# Editing a nanobody against Bowdeniella PhnB

The surface this nanobody covered on the PhnB protein from Bowdeniella was made of parts of two helices, two short loop segments and the end of a strand. It offered a mix of hydrophobic side chains, polar groups and open backbone.

Target sequence, possibly a single domain of the protein: MAITTLPQLAFSTNAGEAMDYYHSLLGGELIVTRMGDVFPQATRPDLVARSVLRNSRGIAFEACDDCMTGGKSGNQGESRTSITLAGRAEDEAYLMAFFAALSTEGEVICEYGAQPWGDNFGAVTDKYGNTWNINCTPTGETS

Starting nanobody (VHH): QVQLQESGGGLVQPGGSLRLSCAASGTDIRYSELGWYRQAPGKERELVASISSIGVTYYAESVEGRFTISRDNVKNTLYLQMNSLKPEDTAMYYCRDEDSGSWGQGTQVTVSS

Predicted complex (target, then binder):
């Protein structure tokens, strides 16, 4: 048994749409619990109480609408936190497909490319305001 | 309750071709990473090819250029097109749903003159 860490993406009202979008790009299992499923008197029963995405590549994160933090989120205001997906050379084609998809309606912060220390890196803020860093270590190297 | 069923194996001469199929039930493969593995007698099971939910593929060096993995999400089926077959490709071939960890029962491929 082990403790796990799940990054949480906080949204105001569109966590469901965003998690469907990420699911279509990353694959895996998506679980969605809506406010109406948990709170019989919910005024917005369609909002996401909690959603979790997990896949076989080890990617896992969650999302919520109107989270316990008062609804503040990285998709509506200034955020100091981003998610890094760190892979190896064999993951690069998969991660680049994700980066490219996010880039079509998002804002590329750092174009994906080779860095002086030997890794390939890029960063993008997607259409929901969440920032993703993609880092791949070339074959034969370690972090 | 993910169930996977392979078919399409058989006996073929060197240089020949076969197409393996893996029919899935109990899951929607649209969101799955899927793989083909093989196991020759006395050897460990090895990954031959895989395909992500969005079509990103991987091939083992020994089969690259000869084998093609594909998926049909409408038919809920994974495929392996095997061309230019060699005797060393002789093995039991298995499909796997990487996300659930489920395996098929296998289909035998034998390449012999």
């Amino acid at each position: 048994m082990a403790i796990t860490t799940l990054p949480q993406l906080a949204f105001s009202t569109n966590a469901g749409e965003a998690m469907d979008y990420y699911h279509s790009l990353l694959g895996g299992e998506l679980i969605v619990t809506r406010m109406g499923d948990v709170f019989p008197q919910a005024t917005r029963p369609d909002l996401v109480a909690r959603s979790v995405l997990r896949n076989s590549r080890g990617i896992a994160f969650e999302a919520c609408d109107d989270c316990m933090t008062g609804g503040k989120s990285g998709n509506q205001g200034e955020s100091r936190t981003s998610i890094t997906l760190a892979g190896r050379a064999e993951d690069e084609a998969y991660l680049m497909a994700f980066f490219a998809a996010l880039s079509t309606e998002g804002e590329v912060i750092c174009e994906y490319g080779a860095q002086p220390w030997g890794d390939n890196f890029g960063a993008v803020t997607d259409k929901y305001g969440n920032t993703w860093n993609i880092n791949c270590t070339p074959t034969g190297e370690t972090s | 309750q993910v169930q996977l069923q392979e078919s399409g194996g058989g006996l073929v001469q060197p240089g020949g071709s076969l197409r393996l199929s893996c029919a899935a039930s109990g899951t929607d493969i649209r969101y799955s990473e899927l793989g083909w593995y093989r196991q020759a007698p006395g050897k460990e099971r090895e990954l031959v090819a895989s395909i992500s939910s969005i079509g990103v593929t991987y091939y083992a060096e020994s089969v690259e250029g000869r084998f093609t993995i594909s998926r049909d999400n409408v038919k809920n089926t994974l495929y392996l097109q095997m061309n230019s077959l060699k005797p060393e490709d002789t093995a039991m071939y298995y499909c796997r749903d990487e996300d659930s960890g489920s395996w098929g029962q296998g289909t035998q491929v034998t390449v012999s003159s």

On the target, one helix supplied H23 through L26 and ran into a loop at G27 and G28. The other supplied A93, Y94, A97, F98 and A101, while strand residue N55 led into S56 and R57. Numbering is sequential along each chain, so nanobody positions do not follow Kabat or IMGT.

All structures and outcomes were computed, not measured, so read every effect on binding as a prediction. A script chose the edits, always on the binder, and each step was compared with the incumbent, the best design up to then. The first incumbent was the starting nanobody, which had no reliable placement on the target.

## Step 1: I54V

I54V, in CDR2, left the score about level. Valine, one carbon shorter than isoleucine, settled against target L25, whereas the starting design could not be placed with confidence. That hydrophobic contact brought no clear advantage, and the incumbent stayed.

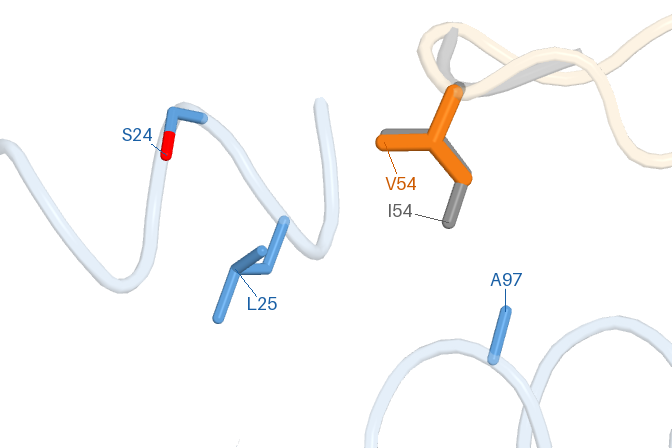
I54V near target S24, L25 and A97, with the old side chain in gray, the new one in orange and target residues in blue. Throughout, dashed lines are the polar contacts of just the one model drawn; the text goes by what most predictions agree on, which may be fewer bonds.

## Step 2: E33D

With E33D in CDR1, the nanobody was predicted to bind worse. Aspartate kept the negative charge but shortened its reach. Neither version had a dependable pose, so no particular contact could be blamed.

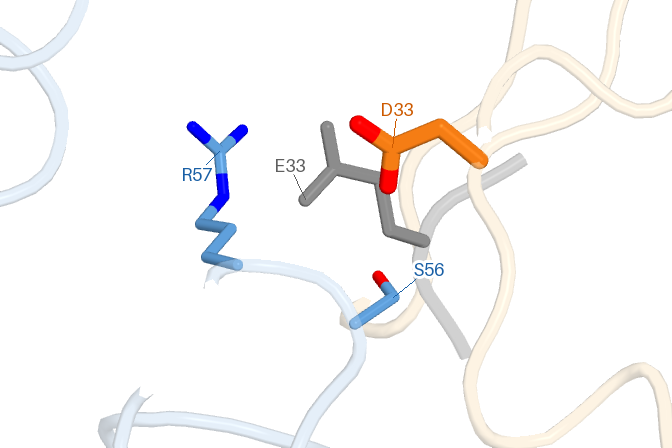
E33D with target S56 and R57.

## Step 3: D99G

The CDR3 edit D99G was inferior by the score. Glycine removed a carboxylate and gave the backbone more freedom. Either could have mattered, but the placement was uncertain both before and after.

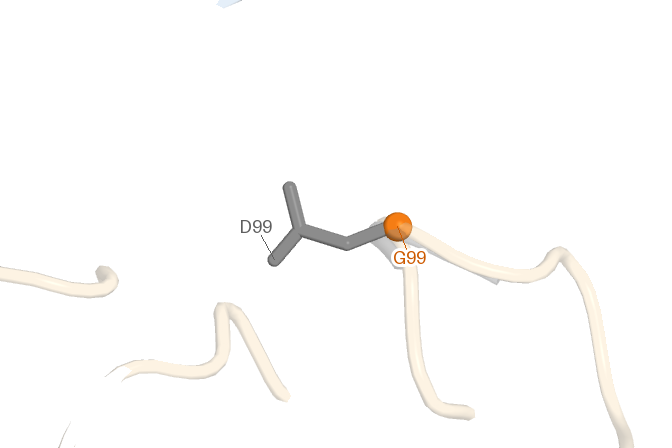
D99G, with the old binder laid onto the new pose and no target residue close enough to draw.

## Step 4: Y31W

Y31W, in CDR1, was predicted to weaken binding. Tryptophan kept the position aromatic while enlarging the ring system and dropping the hydroxyl. The model still found no convincing pose, leaving the cause open.

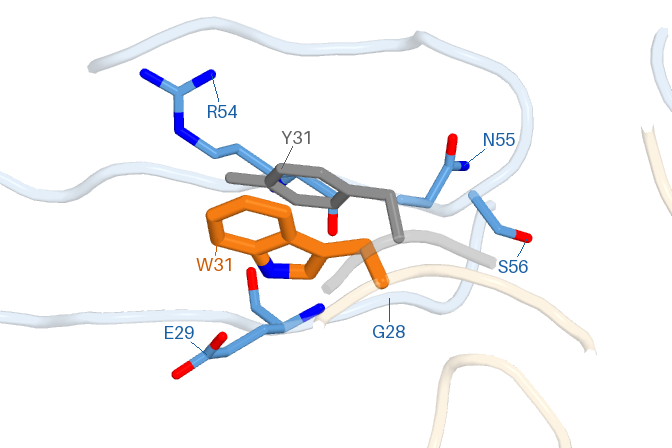
Y31W, with the old binder laid onto the new pose, near target G28, E29, R54, N55 and S56.

## Step 5: S52Y

The score put S52Y below the incumbent. This CDR2 edit exchanged a very small side chain for a bulky ring. Crowding was one possibility, though there were no trustworthy contacts to check it against.

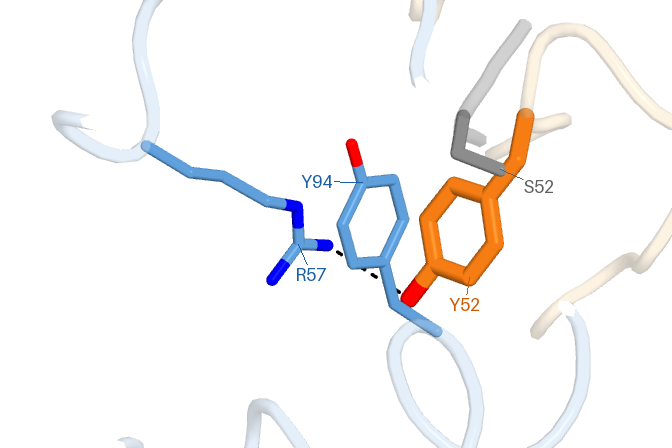
S52Y with target R57 and Y94.

## Step 6: Y31D

Y31D was predicted to bind worse than the starting design. A short, charged group replaced the broad tyrosine ring in CDR1. The pose remained unresolved, so the contacts offered no explanation.

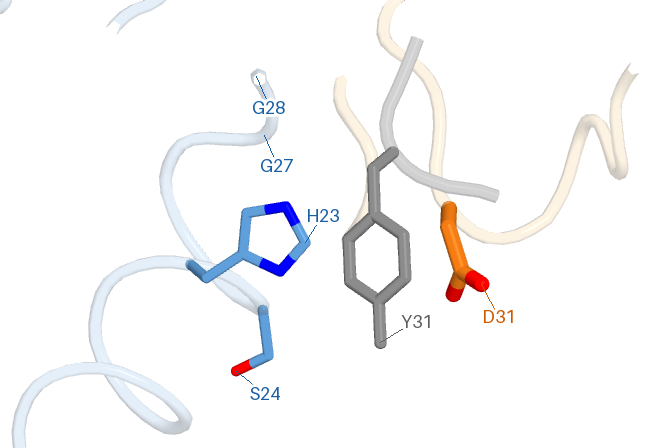
Y31D with target H23, S24, G27 and G28.

## Step 7: E33I

E33I came out inferior by the score. Trading the CDR1 acid for a branched hydrocarbon did not settle the nanobody onto the target. Glutamate had now outranked two replacements, for reasons these uncertain models could not show.

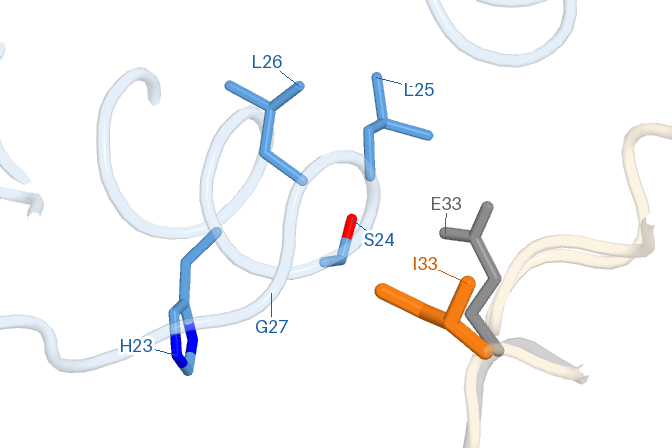
E33I, with the old binder laid onto the new pose, near target H23 through G27.

## Step 8: I54L

I54L was predicted to bind better and became the incumbent. Where the isoleucine design had lacked a reliable pose, leucine rested against target L25 and A97, one from each helix.

Leucine has the same atoms as isoleucine but branches farther from the backbone. In this version of CDR2, that shape may have made it easier to span the two helices; valine had reached only L25.

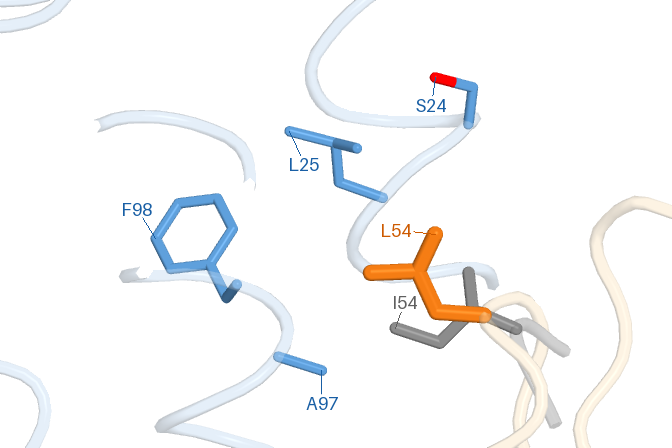
I54L with target S24, L25, A97 and F98.

## Step 9: L54G

L54G was far inferior by the score. Glycine had no side chain to lay against target L25 and A97, and the model could no longer place the nanobody confidently. This suggested that hydrophobic bulk here helped anchor CDR2. Leucine stayed.

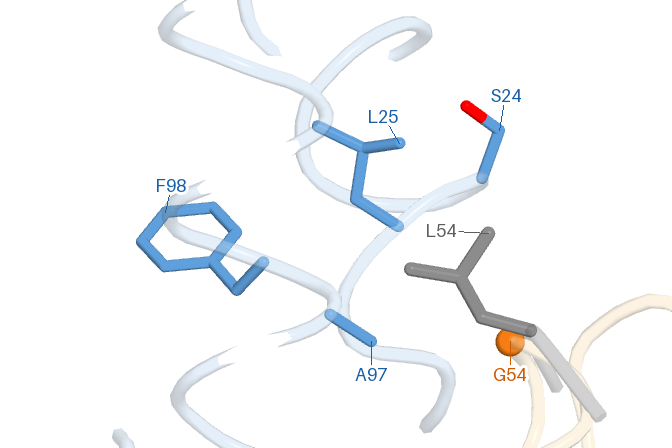
L54G, with the variant laid onto the earlier design's pose, near target S24, L25, A97 and F98.

## Step 10: S52A

S52A proved superior by the score and was carried forward alongside L54. Both serine and alanine lay against target Y94, so a new partner did not account for the gain. Burying a hydroxyl without a hydrogen bond is costly, and a plain methyl probably suited the neighboring ring better. A snug space would also fit the earlier result with tyrosine.

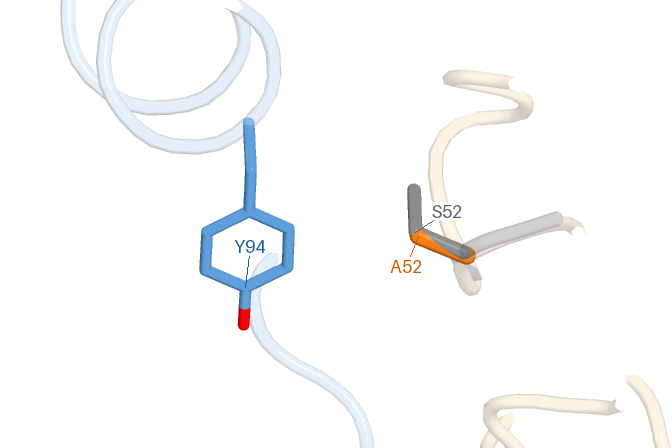
S52A with target Y94.

## Step 11: A52G, S53G and L54I

Together, A52G, S53G and L54I were predicted to bind far worse. In the incumbent, A52 had touched target Y94, S53 had hydrogen-bonded to the backbone of target L25 and G27, and L54 had met target L25 and A97. The variant had no credible pose.

Two adjacent glycines may have both stripped contacts and loosened CDR2, but this step could not divide the blame among the edits. None was kept.

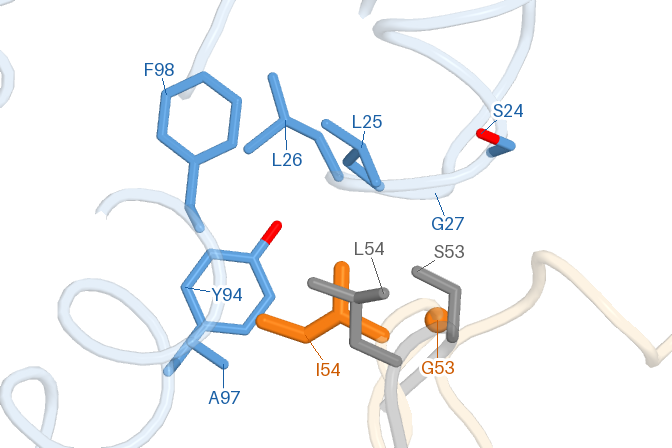
L54I and S53G, with the variant laid onto the earlier design's pose, near target S24 through G27, Y94, A97 and F98.

## Step 12: D99S

Predicted binding fell sharply with D99S. The incumbent's aspartate had sat against target G28 and formed hydrogen bonds to both the backbone and the side chain of target S56. With serine, the placement became unreliable.

A carboxylate has two oxygens that can accept hydrogen bonds, and a shorter side chain with one hydroxyl probably could not stand in for it. D99 was retained.

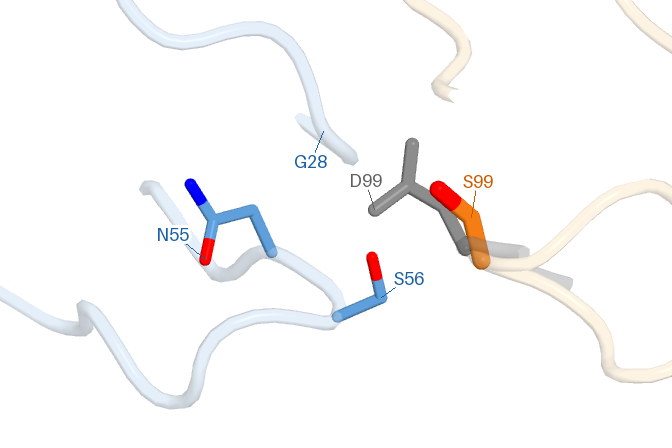
D99S with target G28, N55 and S56.

## Step 13: S53G

On its own, S53G was far inferior by the score. Serine's hydrogen bonds to the backbone of target L25 and G27 disappeared, and glycine only grazed target S24. The end of that helix seemed to need a side chain nestled against it, although added loop flexibility could also have hurt. This edit alone could have accounted for the drop in step 11.

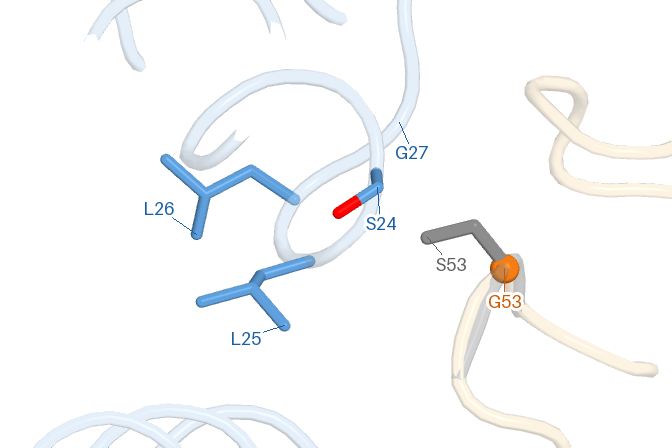
S53G with target S24, L25, L26 and G27.

## Step 14: S53T, L54I and D99E

The combination of S53T, L54I and D99E was predicted to bind better, and it took over as the incumbent. T53 gave up serine's hydrogen bonds and leaned on target G27. I54 kept leucine's contacts with target L25 and A97 and added Y94 and F98. In CDR3, E99 preserved the contact with target G28 and the hydrogen bonds to S56, while also pressing against N55 and S56.

Broader hydrophobic packing was a plausible reason, but no single edit could take the credit. Isoleucine had been present in the poorly placed starting design too, so its fit apparently depended on its neighbors.

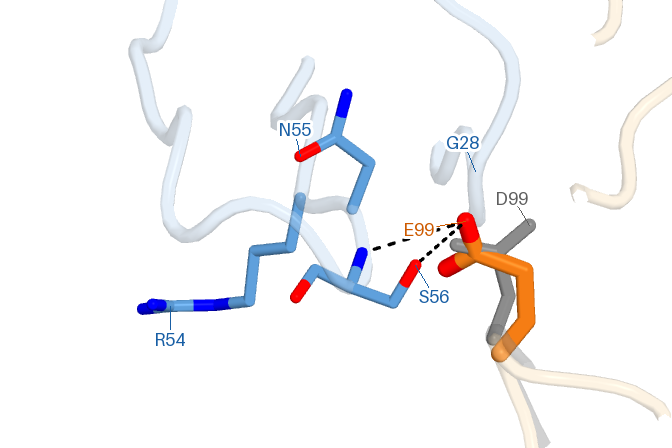
D99E with target G28, R54, N55 and S56.

## Step 15: Y31L

Y31L led to much worse predicted binding. Tyrosine had lain across target H23 and S24, with its backbone hydrogen-bonded to that of target G28. The leucine variant had no dependable pose.

Leucine has the same backbone groups, so the flat ring may have been what held CDR1 in position. Since tryptophan and aspartate had also fared worse, tyrosine's particular size and shape seemed to matter. The incumbent stood.

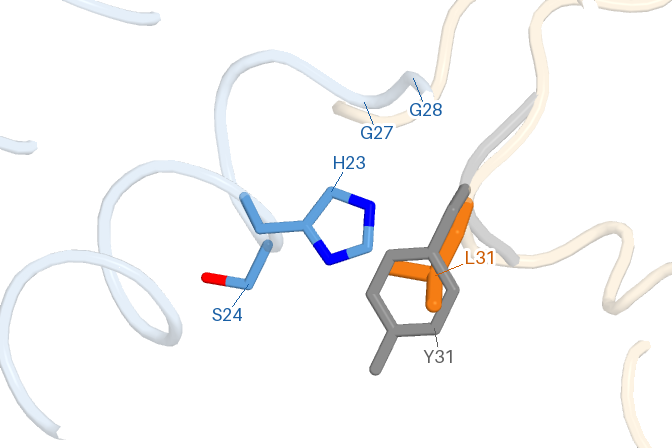
Y31L with target H23, S24, G27 and G28.

## Step 16: E99D

Returning to aspartate with E99D was superior by the score and gave a new incumbent. The shorter acid lost touch with target N55 but still met G28 and S56 and kept the hydrogen bonds to S56. Over in CDR2, T53 gained a contact with target L26.

Aspartate may have let the nanobody sit more snugly while making the same polar interactions with a less flexible side chain. The result also implied that the gain in step 14 had come from the two CDR2 edits, jointly or singly.

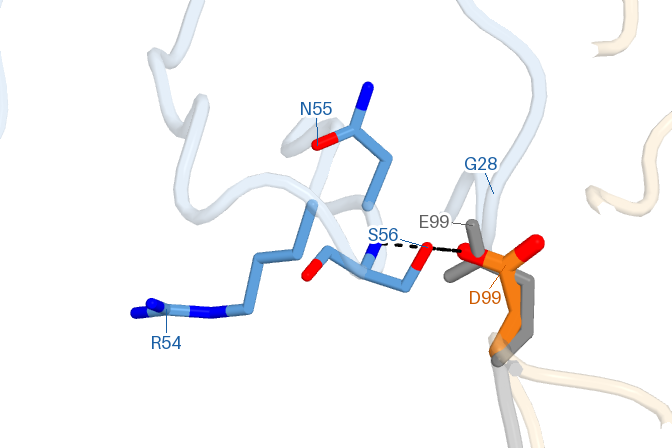
E99D with target G28, R54, N55 and S56.

## Step 17: T53Q

T53Q was predicted to bind far worse. Like threonine, glutamine touched target L25, L26 and G27, and it added hydrogen bonds to the backbone of L25 and L26. Elsewhere, however, I54 lost target Y94 and F98, and D99 no longer packed against target S56.

The longer side chain probably shifted the nanobody enough to spoil those fits, costing more than the new hydrogen bonds returned. Threonine stayed.

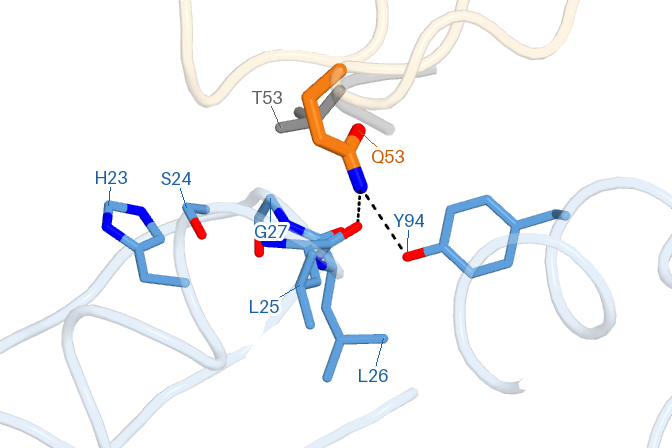
T53Q with target H23 through G27 and Y94.

## The resulting design

The overall best was the incumbent from step 16: QVQLQESGGGLVQPGGSLRLSCAASGTDIRYSELGWYRQAPGKERELVASIATIGVTYYAESVEGRFTISRDNVKNTLYLQMNSLKPEDTAMYYCRDEDSGSWGQGTQVTVSS

It was far superior to the start by the score and had a confidently predicted interface. Because positions 54 and 99 had returned to their original residues, it differed from the start only by S52A and S53T.

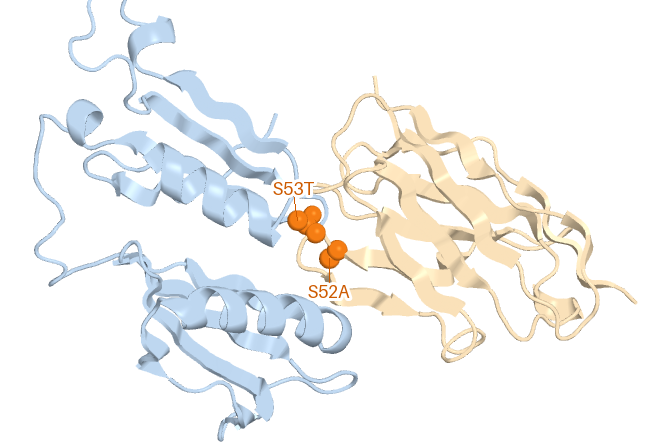
The whole final complex, with the target in pale blue, the binder in pale orange and side chains that differ from the start as orange spheres.

## What the predictions favored on this surface

In CDR2, the predictions favored a compact hydrophobic face against the two helices. Binder position 52 suited a small nonpolar residue, alanine, next to target Y94. Position 53 suited a short side chain against target L25 through G27, with threonine in the best design. Position 54 needed hydrophobic bulk: leucine led in the starting loop, while isoleucine beside A52 and T53 reached target L25, Y94, A97 and F98 and made a backbone hydrogen bond with L25. Binder V56, never edited, extended this face to target A93 and Y94.

In the other loops, the models favored tyrosine at binder position 31, over target H23 and S24, and a short acid at 99 to hydrogen-bond with target S56. Binder E33 formed a salt bridge with target R57 in the final model. That may explain why a shorter acid and a hydrophobic residue both fared worse, though they were tried only before a reliable pose existed.

The predictions argued against glycine at binder positions 53, 54 and 99, tyrosine at 52, serine at 99, and every replacement tried at 31 or 33. They also argued against glutamine at 53, where extra hydrogen bonds came at the expense of packing elsewhere.